# Mutations in a nanobody directed at a DUF551 domain-containing protein

The starting design was a 120-residue nanobody, modelled against a helix and the adjoining strands and loops of a DUF551 domain-containing protein from Micromonospora. Nothing here was measured; all structures and outcomes were computed.

Target sequence: MSAVELDLDAISSDLDEVRANVAHAEAQHNPHALTALHAADALIAEVRRLRAELDDARPKILTTEPGPEVTAVWDCDGDKWTRHPEGWQRGPFGRLYPWGHVLIWAPITAAPRPTAAGR

Starting design: EVQLVESGGGLVQAGGSLRLSCAASGFSIDDTDNYWYRQAPGKEREWVAAISSGGRRKYADSVKGRFTISRDNSKNTVYLQMNSLKPEDTAVYYCNVPSESYPIPAIDYWGQGTQVTVSS

The two are predicted to dock like this:
Amino acid sequence: MSAVELDLDAISSDLDEVRANVAHAEAQHNPHALTALHAADALIAEVRRLRAELDDARPKILTTEPGPEVTAVWDCDGDKWTRHPEGWQRGPFGRLYPWGHVLIWAPITAAPRPTAAGR
Amino acid sequence: EVQLVESGGGLVQAGGSLRLSCAASGFSIDDTDNYWYRQAPGKEREWVAAISSGGRRKYADSVKGRFTISRDNSKNTVYLQMNSLKPEDTAVYYCNVPSESYPIPAIDYWGQGTQVTVSS
């Protein structure tokens, strides 16, 4: 089962409708409603900022062998592959393989990824 | 002593099915990655399917949707179910478990292979 992702655009749109209703019917009687709407706006902005930070931190997926400056890559299970002159080694004790073998375990990234379990 | 023994090959008509087995002895397959390769006459050996120690399965594009790799740890055996076979699948099929050692020369464990022949 995939996780449900918050749709911030839809939530923000719903809050705009709530704000219009509060302004017309109840805003004059309930200062807590306006405070809550301002807090919701601030939280939405912060979640958007954090999501952008997370996207910028996510490593890019490699489809071709990277240049020699890249000395390590990570596979779909988060295992590290280290570059050597004769090939790539998974972990400290594995044998050396060509890039085509590393791609068996795609997606491959040039930086560690968070695990699927959120660790 | 470590051994891998493939079985289940044979002659089959196009569209048919075969199930290959790779029985391991002398070590447990629980914590290993397991691979199937094949080699047709006059061609280089090519990768067909893999299953990781954690159970993740991968397939070459040419067999995806037709072949299924699986593992039965209680029987210490890896399987390759081959459906919708084509003449292009004709090859000797090899089971492989890679060496754990570096920098000493890696000695992969390979079976002797099992012949699969798909007639048109």
């Amino acid at each position: 089962m995939s996780a449900v992702e918050l749709d911030l655009d839809a939530i923000s749109s719903d809050l705009d409708e709530v704000r219009a209703n509060v302004a017309h019917a109840e805003a004059q009687h309930n200062p807590h409603a306006l405070t809550a709407l301002h807090a919701a706006d601030a939280l939405i902005a912060e979640v958007r900022r954090l999501r952008a930070e997370l996207d910028d931190a996510r490593p890019k997926i490699l489809t071709t062998e990277p240049g020699p400056e890249v000395t390590a890559v990570w596979d779909c299970d988060g295992d590290k592959w280290t570059r050597h002159p004769e090939g790539w080694q998974r972990g400290p004790f594995g044998r050396l393989y060509p890039w085509g073998h590393v791609l068996i375990w795609a997606p491959i990234t040039a930086a560690p990824r968070p695990t699927a379990a959120g660790r | 002593e470590v051994q891998l023994v493939e079985s289940g090959g044979g002659l089959v008509q196009a569209g048919g099915s075969l199930r290959l087995s790779c029985a391991a002895s002398g070590f447990s397959i629980d914590d290993t990655d397991n691979y199937w390769y094949r080699q047709a006459p006059g061609k280089e050996r090519e990768w067909v399917a893999a299953i990781s120690s954690g159970g993740r399965r991968k397939y070459a594009d040419s067999v995806k949707g037709r072949f299924t790799i699986s593992r039965d740890n209680s029987k210490n055996t890896v399987y390759l179910q081959m459906n919708s076979l084509k003449p292009e699948d004709t090859a000797v099929y090899y089971c492989n478990v890679p060496s754990e050692s570096y920098p000493i020369p890696a000695i992969d464990y390979w079976g002797q292979g099992t012949q699969v022949t798909v007639s048109s």

Numbering is sequential along each chain and follows no antibody scheme. Residues belong to the binder unless assigned to the target.

Tyr35 in CDR1, framework Trp47, and Ala50, Ser52 and Lys58 in CDR2 together covered target His101, Ile104 and Trp105 on the helix. Salt bridges joined Asp33 to target Arg90, Arg56 to target Asp77, and Asp108 to target Arg95. CDR3 rested against the target loop bearing Phe93, Arg95 and Tyr97.

## Asp108Ala

Judged against the starting design, Asp108Ala conferred diminished predicted binding. Asp108 in CDR3 had lain against target Arg95 and paired with its charge. Alanine cannot form that salt bridge, a plausible cause of the loss, although the variant could not be placed reliably on the target.

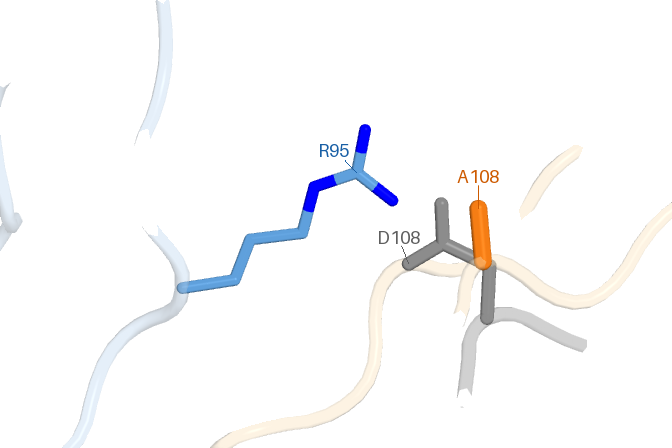
Asp108Ala beside target Arg95, with the old side chain gray, the new one orange and the target's residues blue. The close-ups each come from a single predicted structure, whose polar contacts are dashed; the text counts only contacts that most of the models share.

## Asp33Tyr, Ser52Thr and Asp108Gln

The variant carrying Asp33Tyr, Ser52Thr and Asp108Gln showed a large loss of predicted affinity. It lacked the carboxylates that had paired with target Arg90 and Arg95, and it added a methyl group where serine had met target Trp105. Its binding geometry was uncertain, and the three effects could not be separated.

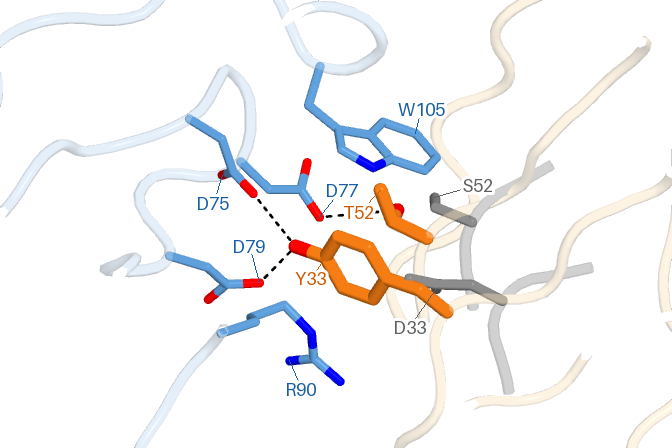
Asp33Tyr and Ser52Thr with target Asp77, Asp79, Arg90 and Trp105.

## Ile51Ser, Ser52Ile and Lys58Tyr

Ile51Ser, Ser52Ile and Lys58Tyr appeared to leave predicted affinity far lower. Ile51 had only grazed target Trp105, but Ser52 and Lys58 had both rested on it, and the lysine had hydrogen-bonded to the backbone of target Ala106. Bulkier residues at 52 and 58 may have fitted poorly, though no dependable model showed this.

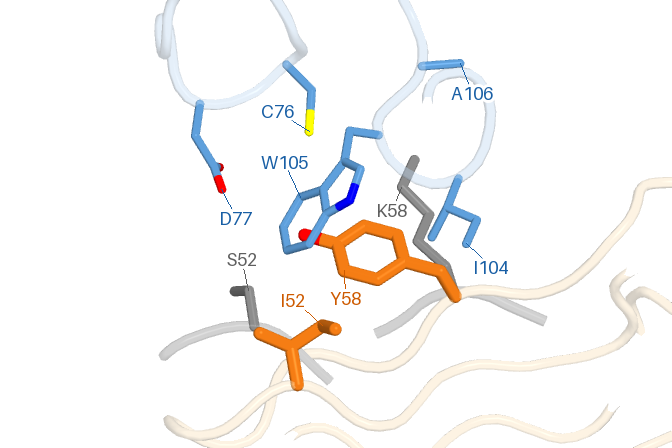
Lys58Tyr and Ser52Ile with target Asp77, Ile104, Trp105 and Ala106.

## Gly54Lys

For Gly54Lys, the prediction was no appreciable difference. Gly54 in CDR2 had made no lasting contact, whereas lysine lay against target Asp77, hydrogen-bonded to its backbone and formed a salt bridge with target Asp79. Binder Ala106 also gained contact with target Gly94. These favorable-looking contacts did not explain the unchanged outcome, and the starting design was kept.

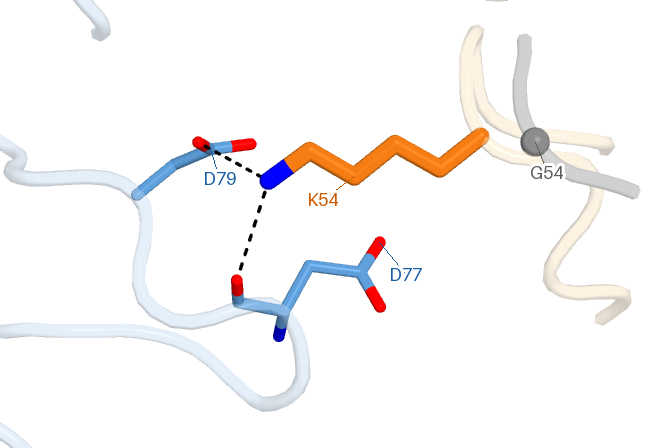
Gly54Lys with target Asp77 and Asp79.

## Ser52Asn, Arg56Gly and Asp108Tyr

Against the target, the Ser52Asn, Arg56Gly and Asp108Tyr variant was predicted to perform worse than the starting design. It gave up the charged partners of target Asp77 and Arg95 and enlarged the residue beside target Trp105. Any of these changes could have contributed, since the new arrangement remained unresolved.

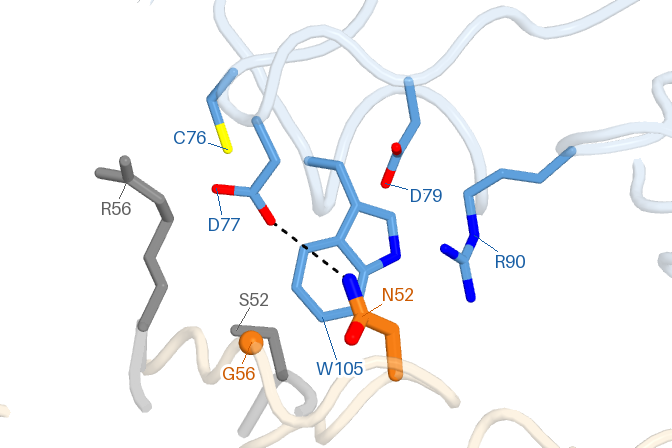
Ser52Asn and Arg56Gly with target Cys76, Asp77 and Trp105.

## Tyr35Gln, Lys58Trp and Asp108Tyr

With Tyr35Gln, Lys58Trp and Asp108Tyr, the modelled complex seemed far more loosely bound. Tyr35 had spanned target His101, Ile104 and Trp105, hydrogen-bonding to the histidine and tryptophan. Glutamine can hydrogen-bond but lacks the ring's broad surface. The lysine beside the helix and the aspartate facing target Arg95 were also gone, and no reliable placement emerged.

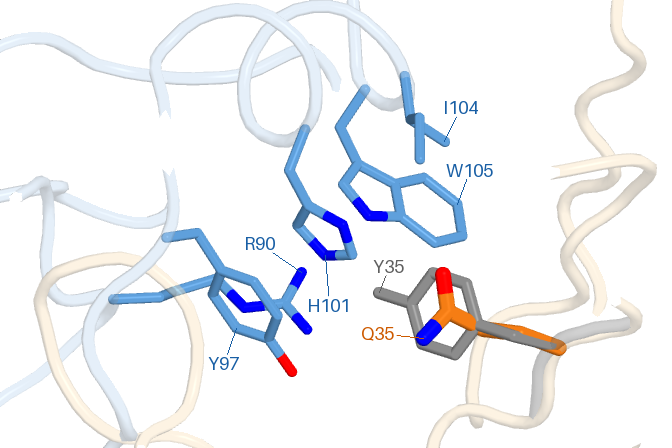
Tyr35Gln, overlaid on the earlier design's pose, with target His101, Ile104 and Trp105.

## Ser52Thr

Compared with the starting design, Ser52Thr conferred weaker predicted binding. Threonine keeps the hydroxyl of serine and adds only a methyl branch, so this single mutation suggested that there was little spare room against target Trp105. The model was too uncertain to confirm crowding.

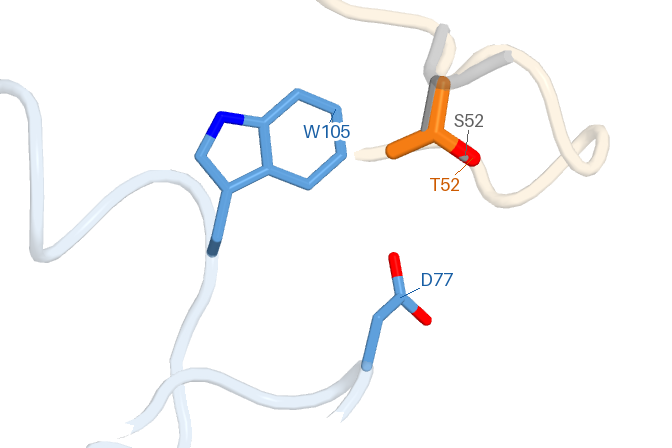
Ser52Thr, overlaid on the earlier design's pose, with target Asp77 and Trp105.

## Asp33Thr, Ile51Phe and Tyr102Leu

The Asp33Thr, Ile51Phe and Tyr102Leu variant roughly matched the starting design in predicted affinity. Thr33 replaced the salt bridge to target Arg90 with a hydrogen bond and added contact with target Trp105, which position 51 still only brushed. Leu102 lost the tyrosine's contact with target Phe93, and binder Ala106 came away from target Arg95. Gains and losses may have cancelled, and the mutations were not retained.

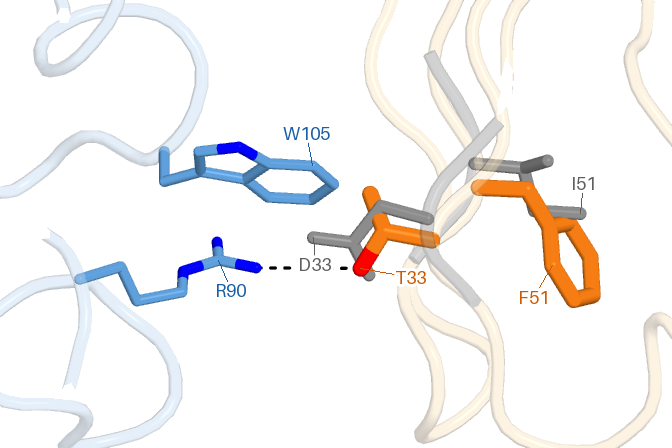
Asp33Thr and Ile51Phe with target Arg90 and Trp105.

## Lys58His, Pro98Phe and Tyr102Asn

Lys58His, Pro98Phe and Tyr102Asn seemed to leave computed affinity much lower. Lys58 had stretched across target Ile104 and Trp105 to the backbone of target Ala106, a reach that histidine probably could not match. Pro98 and Tyr102 had met target Tyr97 and Phe93, respectively. Without a trustworthy structure, the loss could not be assigned to one site.

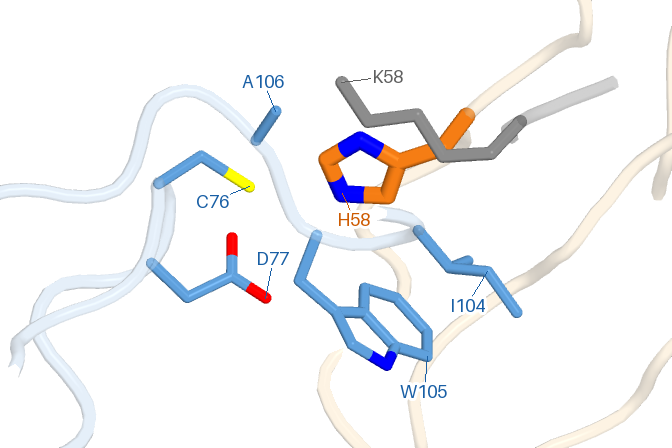
Lys58His with target Ile104, Trp105 and Ala106.

## Gly54Lys, Arg56Thr and Ile107Gln

For Gly54Lys, Arg56Thr and Ile107Gln, the prediction was better binding. Lys54 again engaged target Asp77 and Asp79. Thr56 exchanged the arginine's salt bridge with target Asp77 for a hydrogen bond and leaned on target Trp105, while Ser52 gained its own hydrogen bond to that aspartate. Position 107 made no sustained contact in either form.

Because Gly54Lys alone had been neutral, the gain seemed to require at least one of its companions. Possibly the shorter threonine let hydroxyl groups gather around target Asp77 while lysine supplied the positive charge. This became the best design so far, and all three mutations were carried forward.

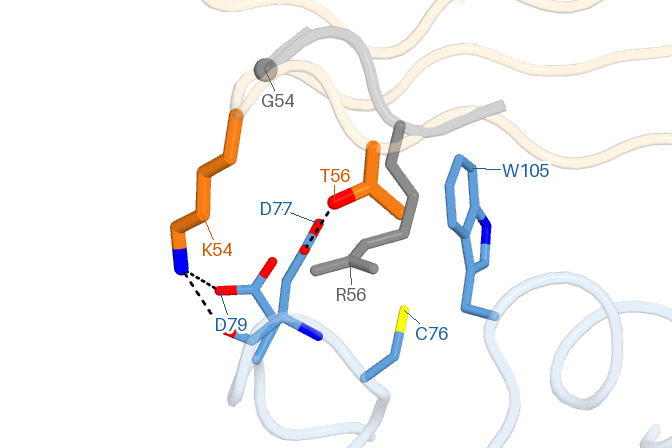
Arg56Thr and Gly54Lys with target Cys76, Asp77, Asp79 and Trp105.

## Asp33Glu, Tyr35Val and Ser52Phe

The Asp33Glu, Tyr35Val and Ser52Phe variant was predicted to perform far worse against the target than the best design so far. Valine could not reproduce the tyrosine's hydrogen bonds to the helix, and phenylalanine put a large ring where serine had bonded to target Asp77. Glutamate kept the charge facing target Arg90 on a longer chain. How this variant sat was unclear.

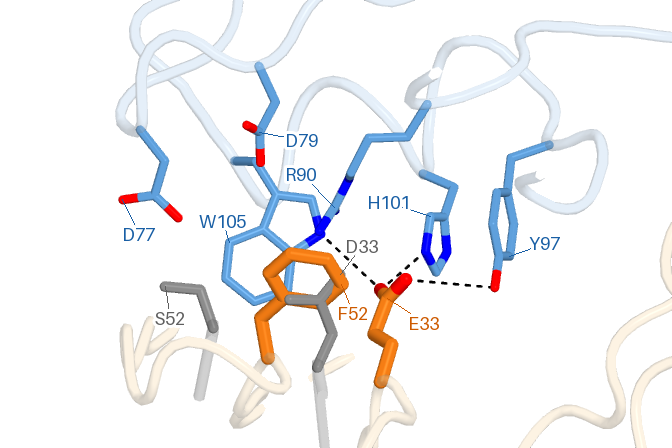
Asp33Glu and Ser52Phe with target Asp77, Arg90 and Trp105.

## Pro98Asp

With Pro98Asp, the modelled complex seemed more tightly bound. In the best design so far, proline had only skimmed target Tyr97. Aspartate settled against target Gly94, Arg95 and Tyr97, hydrogen-bonding to the arginine's backbone and to the tyrosine. Nearby, Asn96 and the Val97 backbone gained hydrogen bonds to target Arg95, and Ser99 paired backbone to backbone with target Gly94.

Replacing the rigid proline with a short hydrogen-bond acceptor probably let CDR3 follow the target loop more closely, outweighing the loss of the salt bridge between Asp108 and target Arg95. Pro98Asp was carried forward with the three earlier mutations.

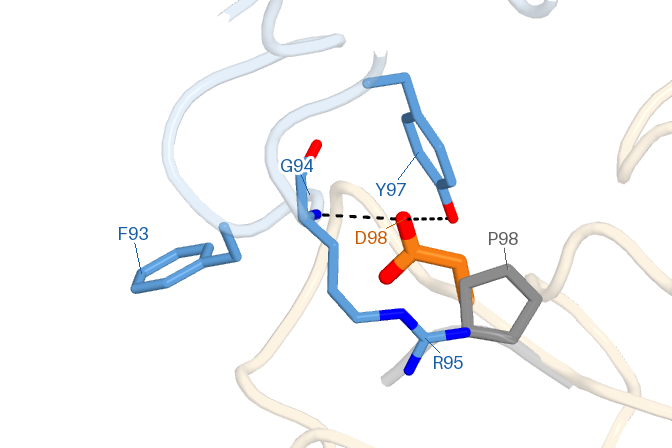
Pro98Asp with target Phe93, Gly94, Arg95 and Tyr97.

## Thr56Trp, Glu100Leu and Pro105Asp

Judged against the best design so far, Thr56Trp, Glu100Leu and Pro105Asp conferred greatly diminished predicted binding. Trp56 kept a hydrogen bond to target Asp77 but rested on target Ala116 instead of target Trp105. Leu100 removed a like charge near target Asp79, and Asp105 lost the proline's faint contact with target Arg95. Asp98, though unchanged, lost its hold on target Gly94 and Arg95, which may have outweighed any relief of repulsion.

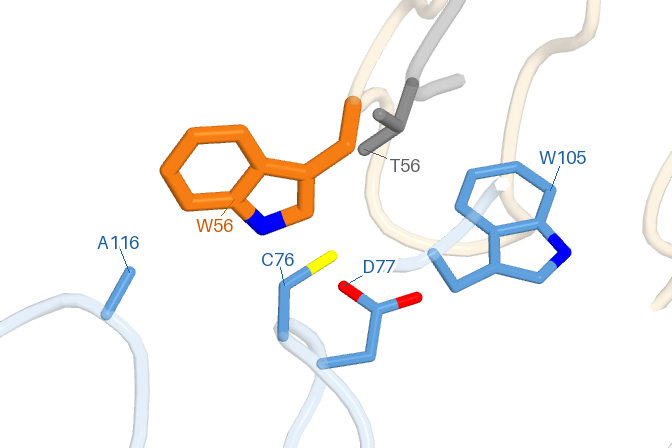
Thr56Trp with target Cys76, Asp77, Trp105 and Ala116.

## Lys54Arg, Asp98Tyr and Ser101Tyr

The Lys54Arg, Asp98Tyr and Ser101Tyr variant showed a large drop in predicted affinity. Arg54 kept the salt bridge to target Asp79 but not the bond to the backbone of target Asp77, and Tyr101 made no stable contact. Tyr98 bonded to the backbones of target Phe93 and Arg95, yet lost target Tyr97, and the hydrogen bonds from Asn96, Val97 and Ser99 disappeared. The returning Asp108 salt bridge apparently did not compensate.

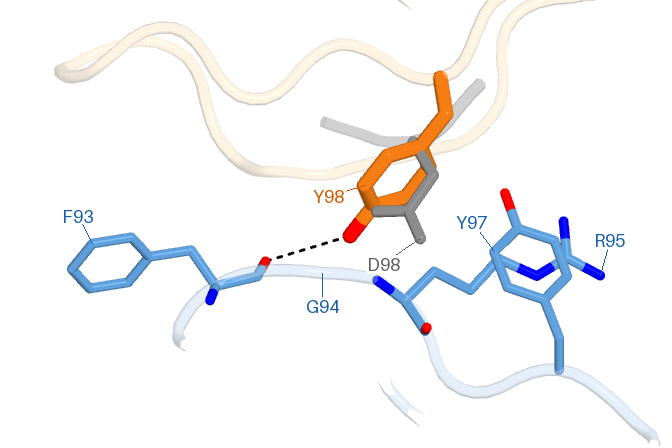
Asp98Tyr with target Phe93, Gly94, Arg95 and Tyr97.

## Tyr35Leu, Ile51Arg and Tyr102Met

It appeared that Tyr35Leu, Ile51Arg and Tyr102Met left predicted affinity lower. Leu35 made only glancing contact with target His101 and Ile104, losing the tyrosine's hydrogen bonds and its packing against target Trp105. Positions 51 and 102 were marginal before and after, so position 35 was the likeliest cause, though it was not tested alone.

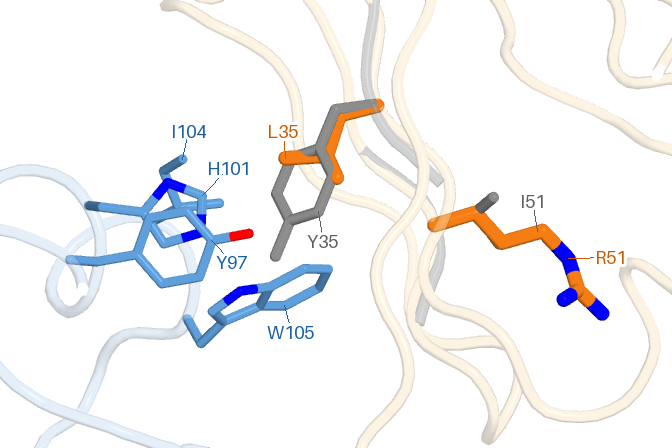
Tyr35Leu and Ile51Arg with target Tyr97, His101, Ile104 and Trp105.

## Asp98Tyr, Ser99Gly and Tyr102Arg

For Asp98Tyr, Ser99Gly and Tyr102Arg, the prediction was worse binding. Tyr98 lay against target Gly94 and Arg95 without the aspartate's hydrogen bonds, while Gly99 and Arg102 held no lasting contact. Asn96 and Val97 also lost their bonds to target Arg95. This thinner network probably cost more than was recovered through the Asp108 salt bridge and a new contact between Glu100 and target Gly94.

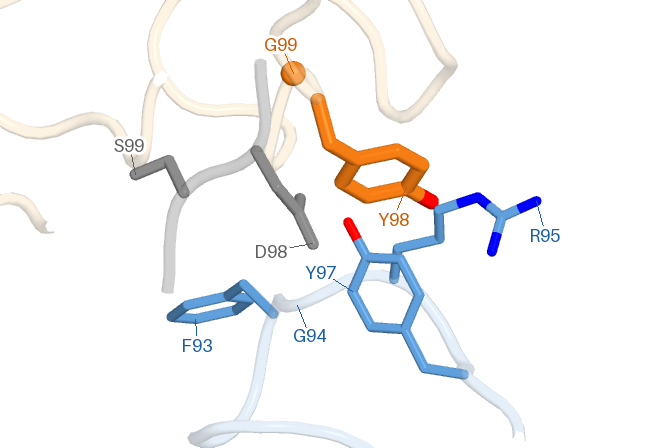
Asp98Tyr and Ser99Gly with target Phe93, Gly94, Arg95 and Tyr97.

## Lys58Tyr, Asp98Lys and Ser101Asn

Against the target, the Lys58Tyr, Asp98Lys and Ser101Asn variant was expected to perform far worse than the best design so far. It removed the lysine that had reached target Ala106 and reversed the charge beside target Arg95, possibly causing repulsion. Ser101 had scarcely met target Phe93. The new contacts could not be established with confidence.

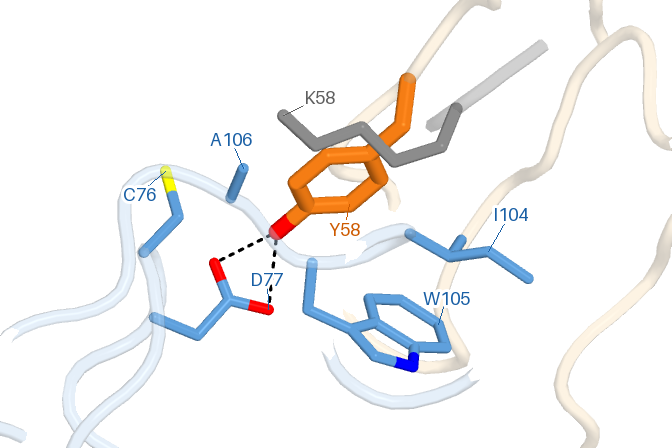
Lys58Tyr with target Ile104, Trp105 and Ala106.

## The design carrying Gly54Lys, Arg56Thr, Pro98Asp and Ile107Gln

The best design overall combined these four mutations. It was predicted to bind far better than the starting design, and its interface was modelled with moderate confidence.

Final design: EVQLVESGGGLVQAGGSLRLSCAASGFSIDDTDNYWYRQAPGKEREWVAAISSKGTRKYADSVKGRFTISRDNSKNTVYLQMNSLKPEDTAVYYCNVDSESYPIPAQDYWGQGTQVTVSS

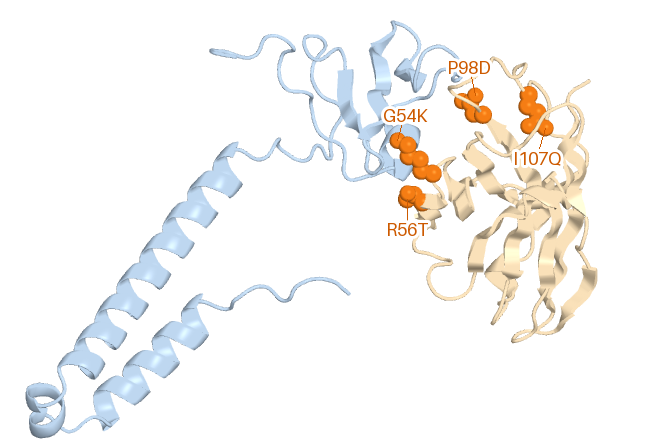
The whole final complex, with the target pale blue, the binder pale orange and the side chains that differ from the start as orange spheres.

At the target helix, the predictions favored an aromatic, hydrogen-bonding Tyr35, a small Ser52 and a long, flexible Lys58, supported by Trp47 and Ala50. Every design that altered position 35, 52 or 58 fared worse, although only 52 was tested alone. At target Asp77 and Asp79, they favored a positive Lys54 together with a short, hydroxyl-bearing Thr56, a pair introduced alongside Gln107.

Along the target loop from Gly94 to Tyr97, the preferred residue was a short, acidic Asp98, with hydrogen bonds from Asn96, Val97 and Ser99. Before that network formed, Asp108 appeared to be a useful partner for target Arg95. Asp33 paired with target Arg90, though threonine was tolerated there alongside changes at the peripheral positions 51 and 102.

The predictions argued against enlarging position 52 and, less directly, against removing the ring at 35 or placing bulky aromatic residues at 56, 58 or 98. An added salt bridge was not sufficient by itself; predicted binding improved when several neighboring residues formed hydrogen bonds to the target together.